# Mutating a minibinder against a COQ10 START domain protein

The target is a coenzyme Q-binding protein COQ10 START domain-containing protein from Candidatus Desantisbacteria, or possibly one domain of it.

Target sequence: MIYRKESIIIHEKLNMVFEKAQDIATSLKHVSAYKKVEILGQQGDKITHRSIISLWGIPVSYTSETVIKKNESIQHEQINGPLVGLKTEYWFDAVGEGTRVAINHQIDMKIPLIGKWMEGIVYAMVIRSLAKKCLSQLKCRCGG

The site is largely hydrophobic, built from strands, loops and a helix. Our starting binder has 70 residues and lays two helices against it.

Starting binder sequence: GKSVDEQILEAFEDFLSFMVDAVARILREAEEDEDDEDSAEEVRERIEEAFAGGFLLFLDRANDIIKAAQ

In silico complex, binder last:
């Protein structure tokens, strides 16, 4: 399923917001759940990175590939970890003198016995909270 | 032996058991912080964090079970 439910308006120019957002390691380490972010490699606009998060003391690790389209989008895909195939897309639009940053998620869980409605629960209980924190931290880094 | 479906179901049952224990612990600890108006919001956040961690761990196990069966 595709989810387009999280966005924020940041009162700063789009190019400045994007510059802060494209720094993957810095962006993620400002979210308290993230304990470690490693850049594993970069080829042009494609960045491979690994993260370790701690949720209620439970360590979880995953690896993602990120494609950057300057001043337009930042597109992540989890290639290893609990949510392999999760796509997370940041979209940037100028609105007045500020920037709207929207996060889209695409979830396609292929585990037997888990119905499509479980994707909604995973989004609501796991993904949405982290997305809100990521947007909030980006806003803070852009001066509030 | 156990089928892939049975192993995944058992892993999910372990997650549910973990959640029961986590919620019980979170509520007990919240009772120690009497008369804090932010207490309910804090409890919700802790339960959400426990769910996220536990469910992601379950997904890791389920993926391993599937991979092992291939």
């Amino acid at each position: 399923m595709i989810y387009r439910k999280e966005s924020i308006i940041i009162h700063e120019k789009l190019n400045m917001v994007f510059e802060k957002a494209q720094d993957i390691a810095t962006s993620l380490k400002h979210v308290s759940a993230y304990k470690k972010v490693e850049i594993l490699g970069q080829q042009g606009d494609k960045i491979t990175h690994r993260s370790i998060i701690s949720l209620w003391g439970i360590p979880v690790s995953y690896t993602s590939e990120t494609v950057i389209k300057k001043n337009e989008s930042i597109q992540h895909e989890q290639i290893n970890g609990p949510l392999v195939g999760l796509k997370t897309e940041y979209w940037f639009d100028a609105v007045g003198e500020g920037t709207r940053v929207a996060i889209n998620h695409q979830i396609d869980m292929k585990i037997p016995l888990i119905g499509k409605w479980m994707e909604g629960i995973v989004y609501a209980m796991v993904i949405r909270s982290l997305a809100k924190k990521c947007l909030s931290q980006l806003k803070c880094r852009c001066g509030g | 032996g156990k089928s892939v479906d049975e192993q995944i179901l058992e892993a999910f049952e372990d997650f549910l058991s973990f959640m029961v224990d986590a919620v019980a612990r979170i509520l007990r600890e919240a009772e120690e912080d009497e008369d804090d108006e932010d207490s309910a919001e804090e409890v919700r956040e802790r339960i959400e964090e426990a769910f996220a961690g536990g469910f992601l761990l379950f997904l890791d196990r389920a993926n391993d079970i599937i991979k092992a069966a291939q």

Every structure and binding outcome here is computed, and none has been measured.

## Mutant 1: Arg46Thr

The Arg46Thr mutation is predicted to boost affinity for the target. In the binder's helix 2, both arginine and threonine merely graze target Trp56, so the local contact doesn't explain the gain. Elsewhere, binder Phe12 now meets target Met118 and binder Leu59 meets target Met109, which may reflect slightly better seating. We keep Thr46.

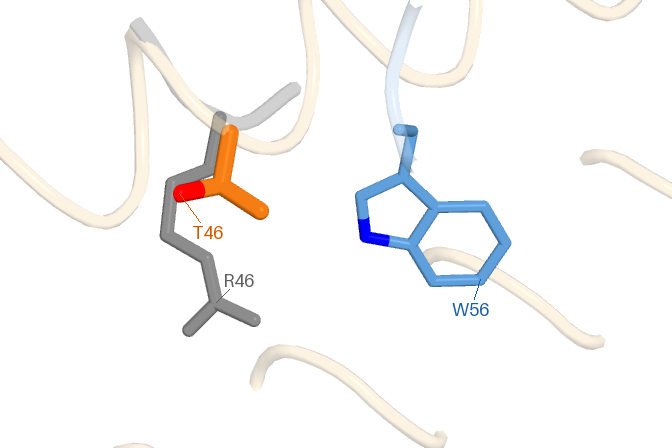
Arg46Thr near target Trp56, with the old side chain in gray, the new one in orange and target residues in blue. These views use one predicted model apiece and draw its polar contacts as dashes; the text counts only contacts that most of the models share.

## Mutant 2: Asp36Gly

Our prediction for Asp36Gly is a neutral change. This binder loop position makes no lasting contact with the target as either residue, so the lost charge and added flexibility apparently matter little. Asp36 stays.

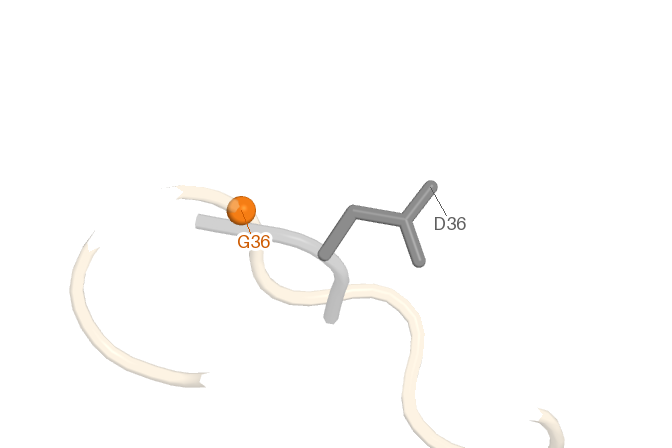
Asp36Gly, with no target residue close enough to draw.

## Mutant 3: Ser17Asn + Arg25Gln

For Ser17Asn + Arg25Gln, predicted binding persists unchanged. Both lie in the binder's helix 1, where position 17 stays clear of the target. Gln25 rests on target Trp56 as the arginine did, suggesting that this contact needs no positive charge. Neither mutation is kept.

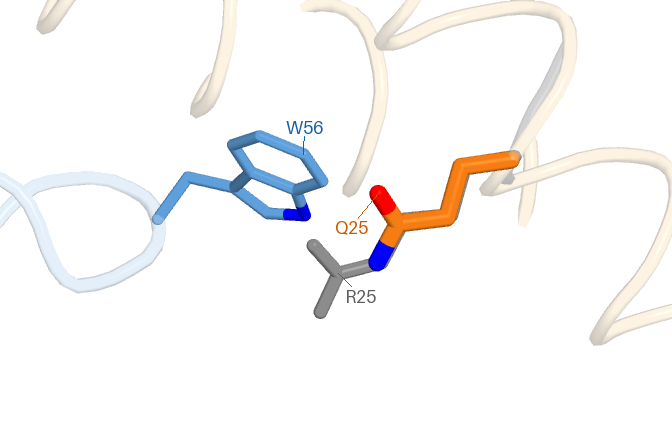
Arg25Gln beside target Trp56.

## Mutant 4: Glu37Pro + Phe55Leu

The binder carrying Glu37Pro + Phe55Leu is predicted to outperform the best design so far. Loop position 37 has no stable target contact before or after, though proline could stiffen the loop. In helix 2, the smaller Leu55 retains phenylalanine's packing against target Met118 and Val122.

Binder Phe12 picks up target Trp117, and binder Asn63 adds a hydrogen bond to the backbone of target Gly81. Meanwhile, binder Ala52 and Leu59 lose target Val126 and Leu83, respectively. Leucine may let the helix settle differently, but we cannot divide the credit between the mutations. Both go forward.

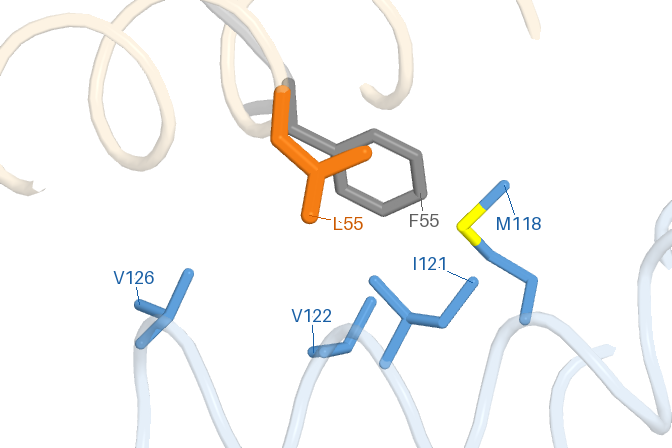
Phe55Leu among target Met118, Ile121, Val122 and Val126.

## Mutant 5: Ala22Met + Phe58Val

The Ala22Met + Phe58Val pair severely compromises predicted affinity. In helix 1, Met22 touches target Trp56 as alanine did. In helix 2, Val58 no longer reaches target Ile114, which the phenylalanine covered. Binder Phe12 trades target Trp117 for Ile114, while binder Ile8 and Phe18 lose target Pro112 and Trp56, respectively.

Valine may leave a hole, and it is also a poor helix former. Methionine may crowd the tryptophan. Either or both could be responsible, and the pair is dropped.

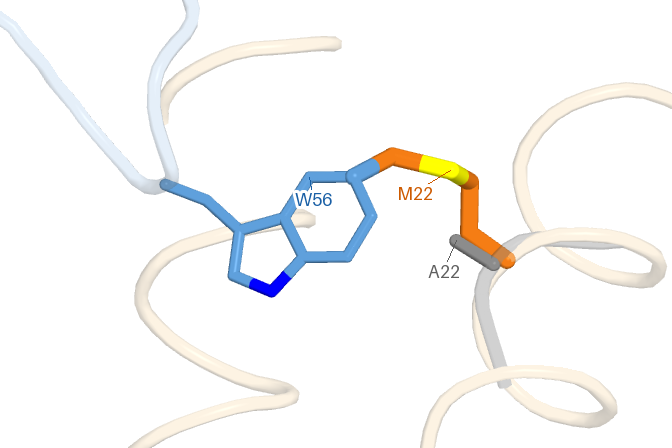
Ala22Met against target Trp56.

## Mutant 6: Leu9Met

Leu9Met comes out as a neutral change in predicted binding. The flexible methionine reaches from helix 1 to target Leu113, where leucine had no consistent contact. One more hydrophobic touch here apparently buys little, so Leu9 remains.

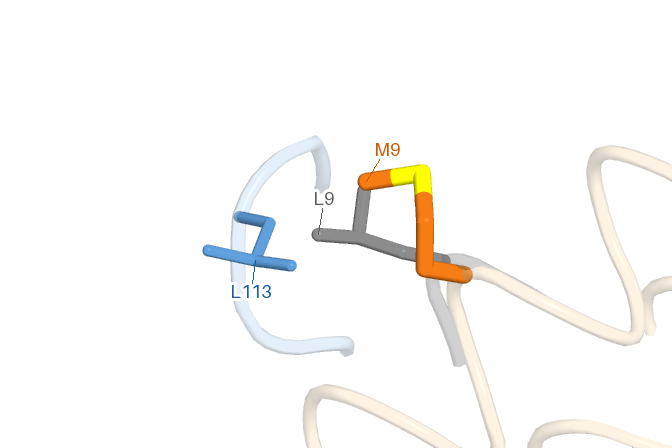
Leu9Met next to target Leu113.

## Mutant 7: Asn63Gln

For the Asn63Gln variant, binding is expected to hold steady. Asparagine in helix 2 hydrogen-bonds to the backbone of target Gly81 and Pro82, whereas the longer glutamine simply leans on Pro82. Binder Leu55 also loses target Met118. The hydrogen bonds therefore seem dispensable, perhaps because water can satisfy the same groups. We retain Asn63.

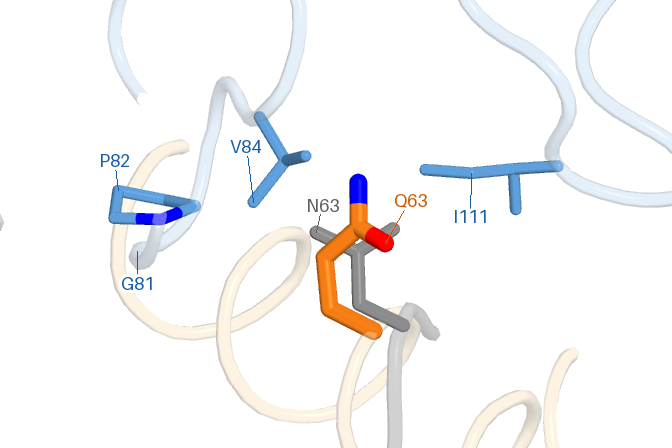
Asn63Gln with target Gly81, Pro82, Val84 and Ile111.

## Mutant 8: Phe18Val

With Phe18Val, the binder is predicted to underperform the best design so far. The phenylalanine extends from helix 1 to target Trp56 and Ile58, and valine reaches neither. Binder Arg25 also slips off Trp56, and binder Phe51 off target Ile121. Removing the ring probably uncovers this hydrophobic patch and may loosen the binder's own packing. Phe18 stays.

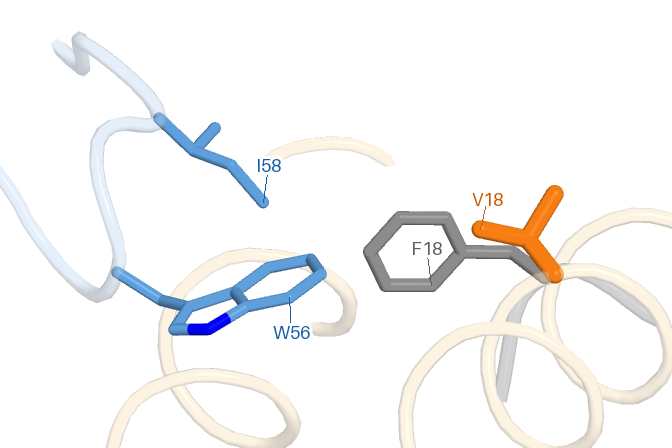
Phe18Val facing target Trp56 and Ile58.

## Mutant 9: Leu57Ile

The Leu57Ile mutation is predicted to spare affinity. Both isomers pack from helix 2 against target Ile58, so this spot seems to tolerate either branching pattern. The change is not adopted.

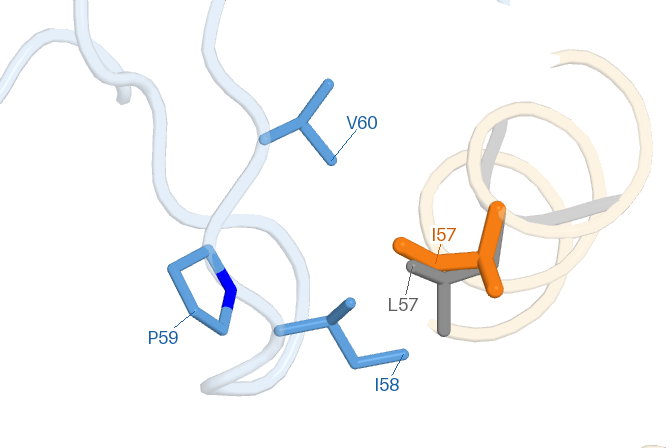
Leu57Ile alongside target Ile58, Pro59 and Val60.

## Mutant 10: Ile66Leu

The computed verdict on Ile66Leu is neutral. Late in helix 2, leucine covers target Ile111 and Pro112 just as isoleucine does, presumably burying a similar area. Ile66 remains.

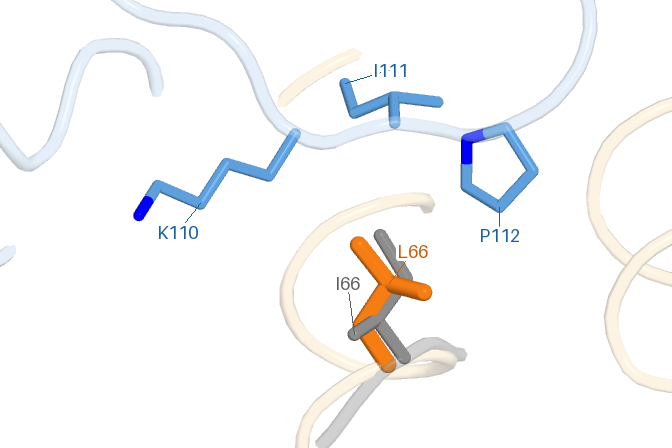
Ile66Leu near target Lys110, Ile111 and Pro112.

## Mutant 11: Phe12Tyr

For Phe12Tyr, modelled binding stays about the same. This helix 1 ring keeps target Met118 but gives up target Trp117. The hydroxyl seems tolerated without offering anything, and we keep Phe12.

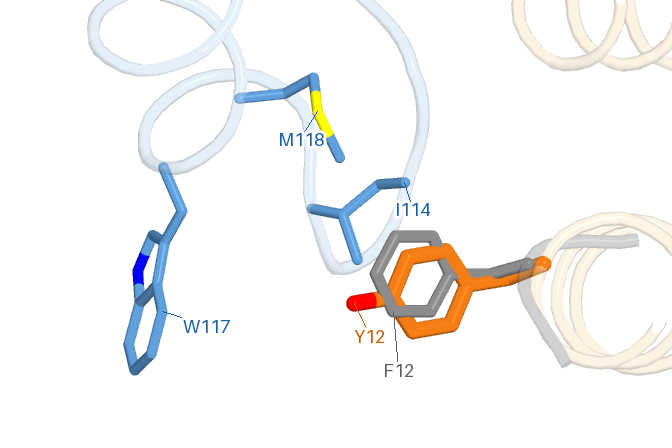
Phe12Tyr with target Ile114, Trp117 and Met118.

## Mutant 12: Leu27Arg + Gly54Tyr

The binder carrying Leu27Arg + Gly54Tyr is predicted to bind better than the best design so far. Position 27 in helix 1 engages the target as neither residue. In helix 2, Gly54 only brushed target Ile58, whereas tyrosine packs against both Ile58 and Trp56. Binder Phe18 loses those same partners, and binder Glu48 gains target Met125.

Tyrosine appears to take over the patch from Phe18, and replacing glycine should also steady the helix. That is a plausible explanation, but without single mutants we cannot exclude a contribution from Arg27. Both are carried forward.

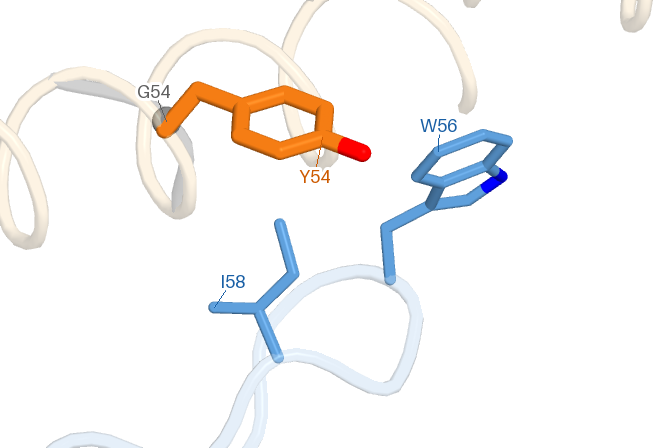
Gly54Tyr against target Trp56 and Ile58.

## Mutant 13: Ala40Asp

The Ala40Asp mutation leaves predicted affinity intact. This part of helix 2 makes no stable target contact with either residue, so the new charge probably sits in solvent. It is not kept.

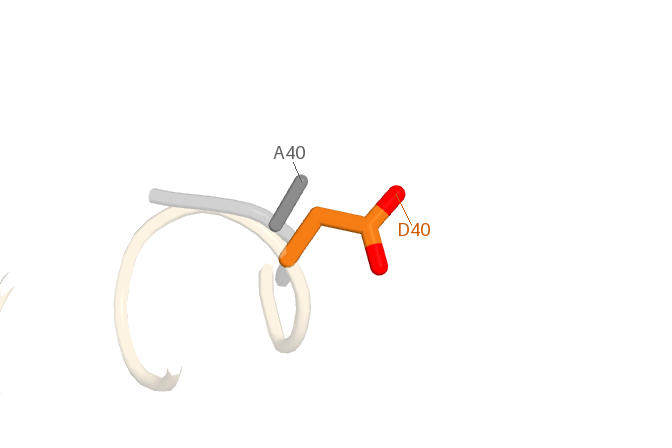
Ala40Asp, with no target residue near enough to show.

## Mutant 14: Glu10Asp

Glu10Asp amounts to a neutral change in the prediction. It shortens an acidic side chain in helix 1, and neither version holds on to the target. Glu10 stays.

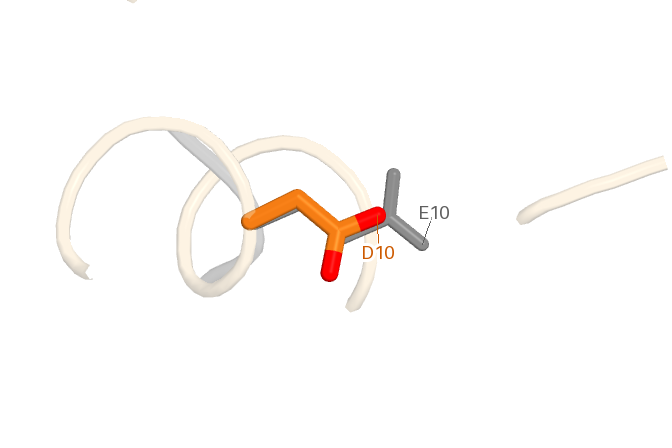
Glu10Asp, too far from the target for any of its residues to appear.

## Mutant 15: Arg25Gln + Ala40Asp

For Arg25Gln + Ala40Asp, binding is expected to persist unchanged. Binder Gln25 again preserves the contact with target Trp56, and binder Asp40 again stays off the interface. This agrees with mutants 3 and 13, and neither mutation is retained.

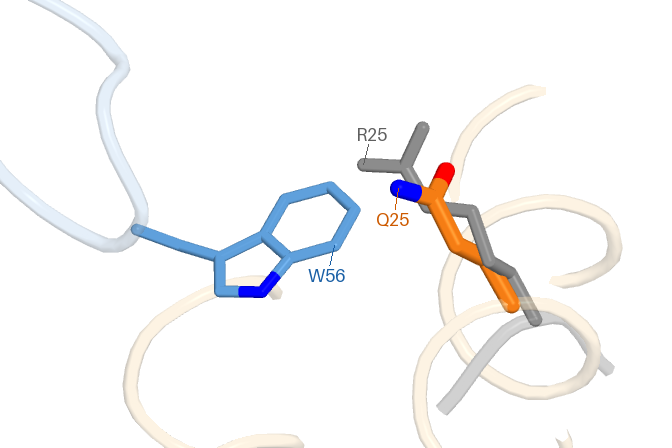
Arg25Gln next to target Trp56.

## Mutant 16: Phe51Met + Asp60Phe

With Phe51Met + Asp60Phe, both in helix 2, predicted binding falls short of the best design so far. Met51 keeps target Met125 but loses Ile121. Phe60 spreads over target Val60, Gly81 and Pro82, where aspartate touched only Pro82. Binder Ile8 and Phe12 gain target Ile114, binder Leu59 regains target Leu83, and binder Glu48 loses target Met125.

A broader footprint is thus no guarantee of improvement. Losing the ring at 51 may cost more than the new contacts return, or the ring at 60 may disturb the seating. We cannot separate these possibilities, and the pair is dropped.

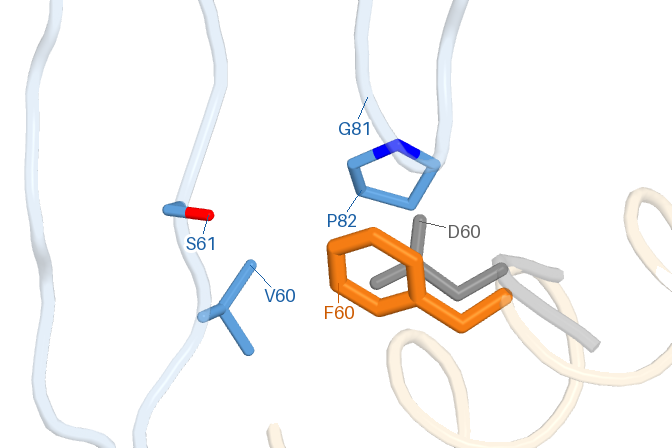
Asp60Phe with target Val60, Ser61, Gly81 and Pro82.

## The best design

The best overall is mutant 12, which differs from the start by Leu27Arg + Glu37Pro + Arg46Thr + Gly54Tyr + Phe55Leu. It is predicted to bind far better than the starting design, with a confidently modelled interface.

Final binder sequence: GKSVDEQILEAFEDFLSFMVDAVARIRREAEEDEDDPDSAEEVRETIEEAFAGYLLLFLDRANDIIKAAQ

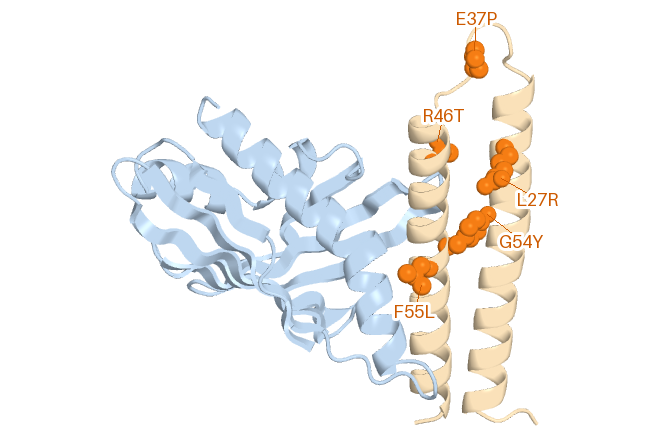
The final complex, with the target in pale blue, the binder in pale orange and side chains that differ from the start as orange spheres.

## What this target wants

The predictions favor a mostly hydrophobic face, carried chiefly by the binder's helix 2. Target Trp56 and Ile58 suit an aromatic partner, first Phe18 and finally Tyr54, with binder Ala22, Arg25, Ile26, Glu49 and Ala50 also surrounding the tryptophan. Glu49 hydrogen-bonds to its backbone as well.

Against the target helix, the favored design places Phe51 on Ile121 and Met125, Leu55 on Met118 and Val122, and Phe12 on Trp117 and Met118. Binder Leu56 and Leu59 cover the region around target Pro82, while binder Ile8, Phe58, Ala62 and Ile66 line the target loop from Ile111 to Ile114.

There is some latitude: leucine or isoleucine at binder positions 57 and 66, phenylalanine or tyrosine at 12, arginine or glutamine at 25, and asparagine or glutamine at 63. The changes tried at 10, 17, 36 and 40 make little predicted difference.

Above all, the predictions argue against stripping aromatic bulk without replacing its contacts. Phe18Val shows this alone, whereas Phe58Val and Phe51Met share their losses with bulkier residues at 22 and 60, which also deserve caution. Position 55 shows that a ring can go when a smaller side chain keeps the same partners.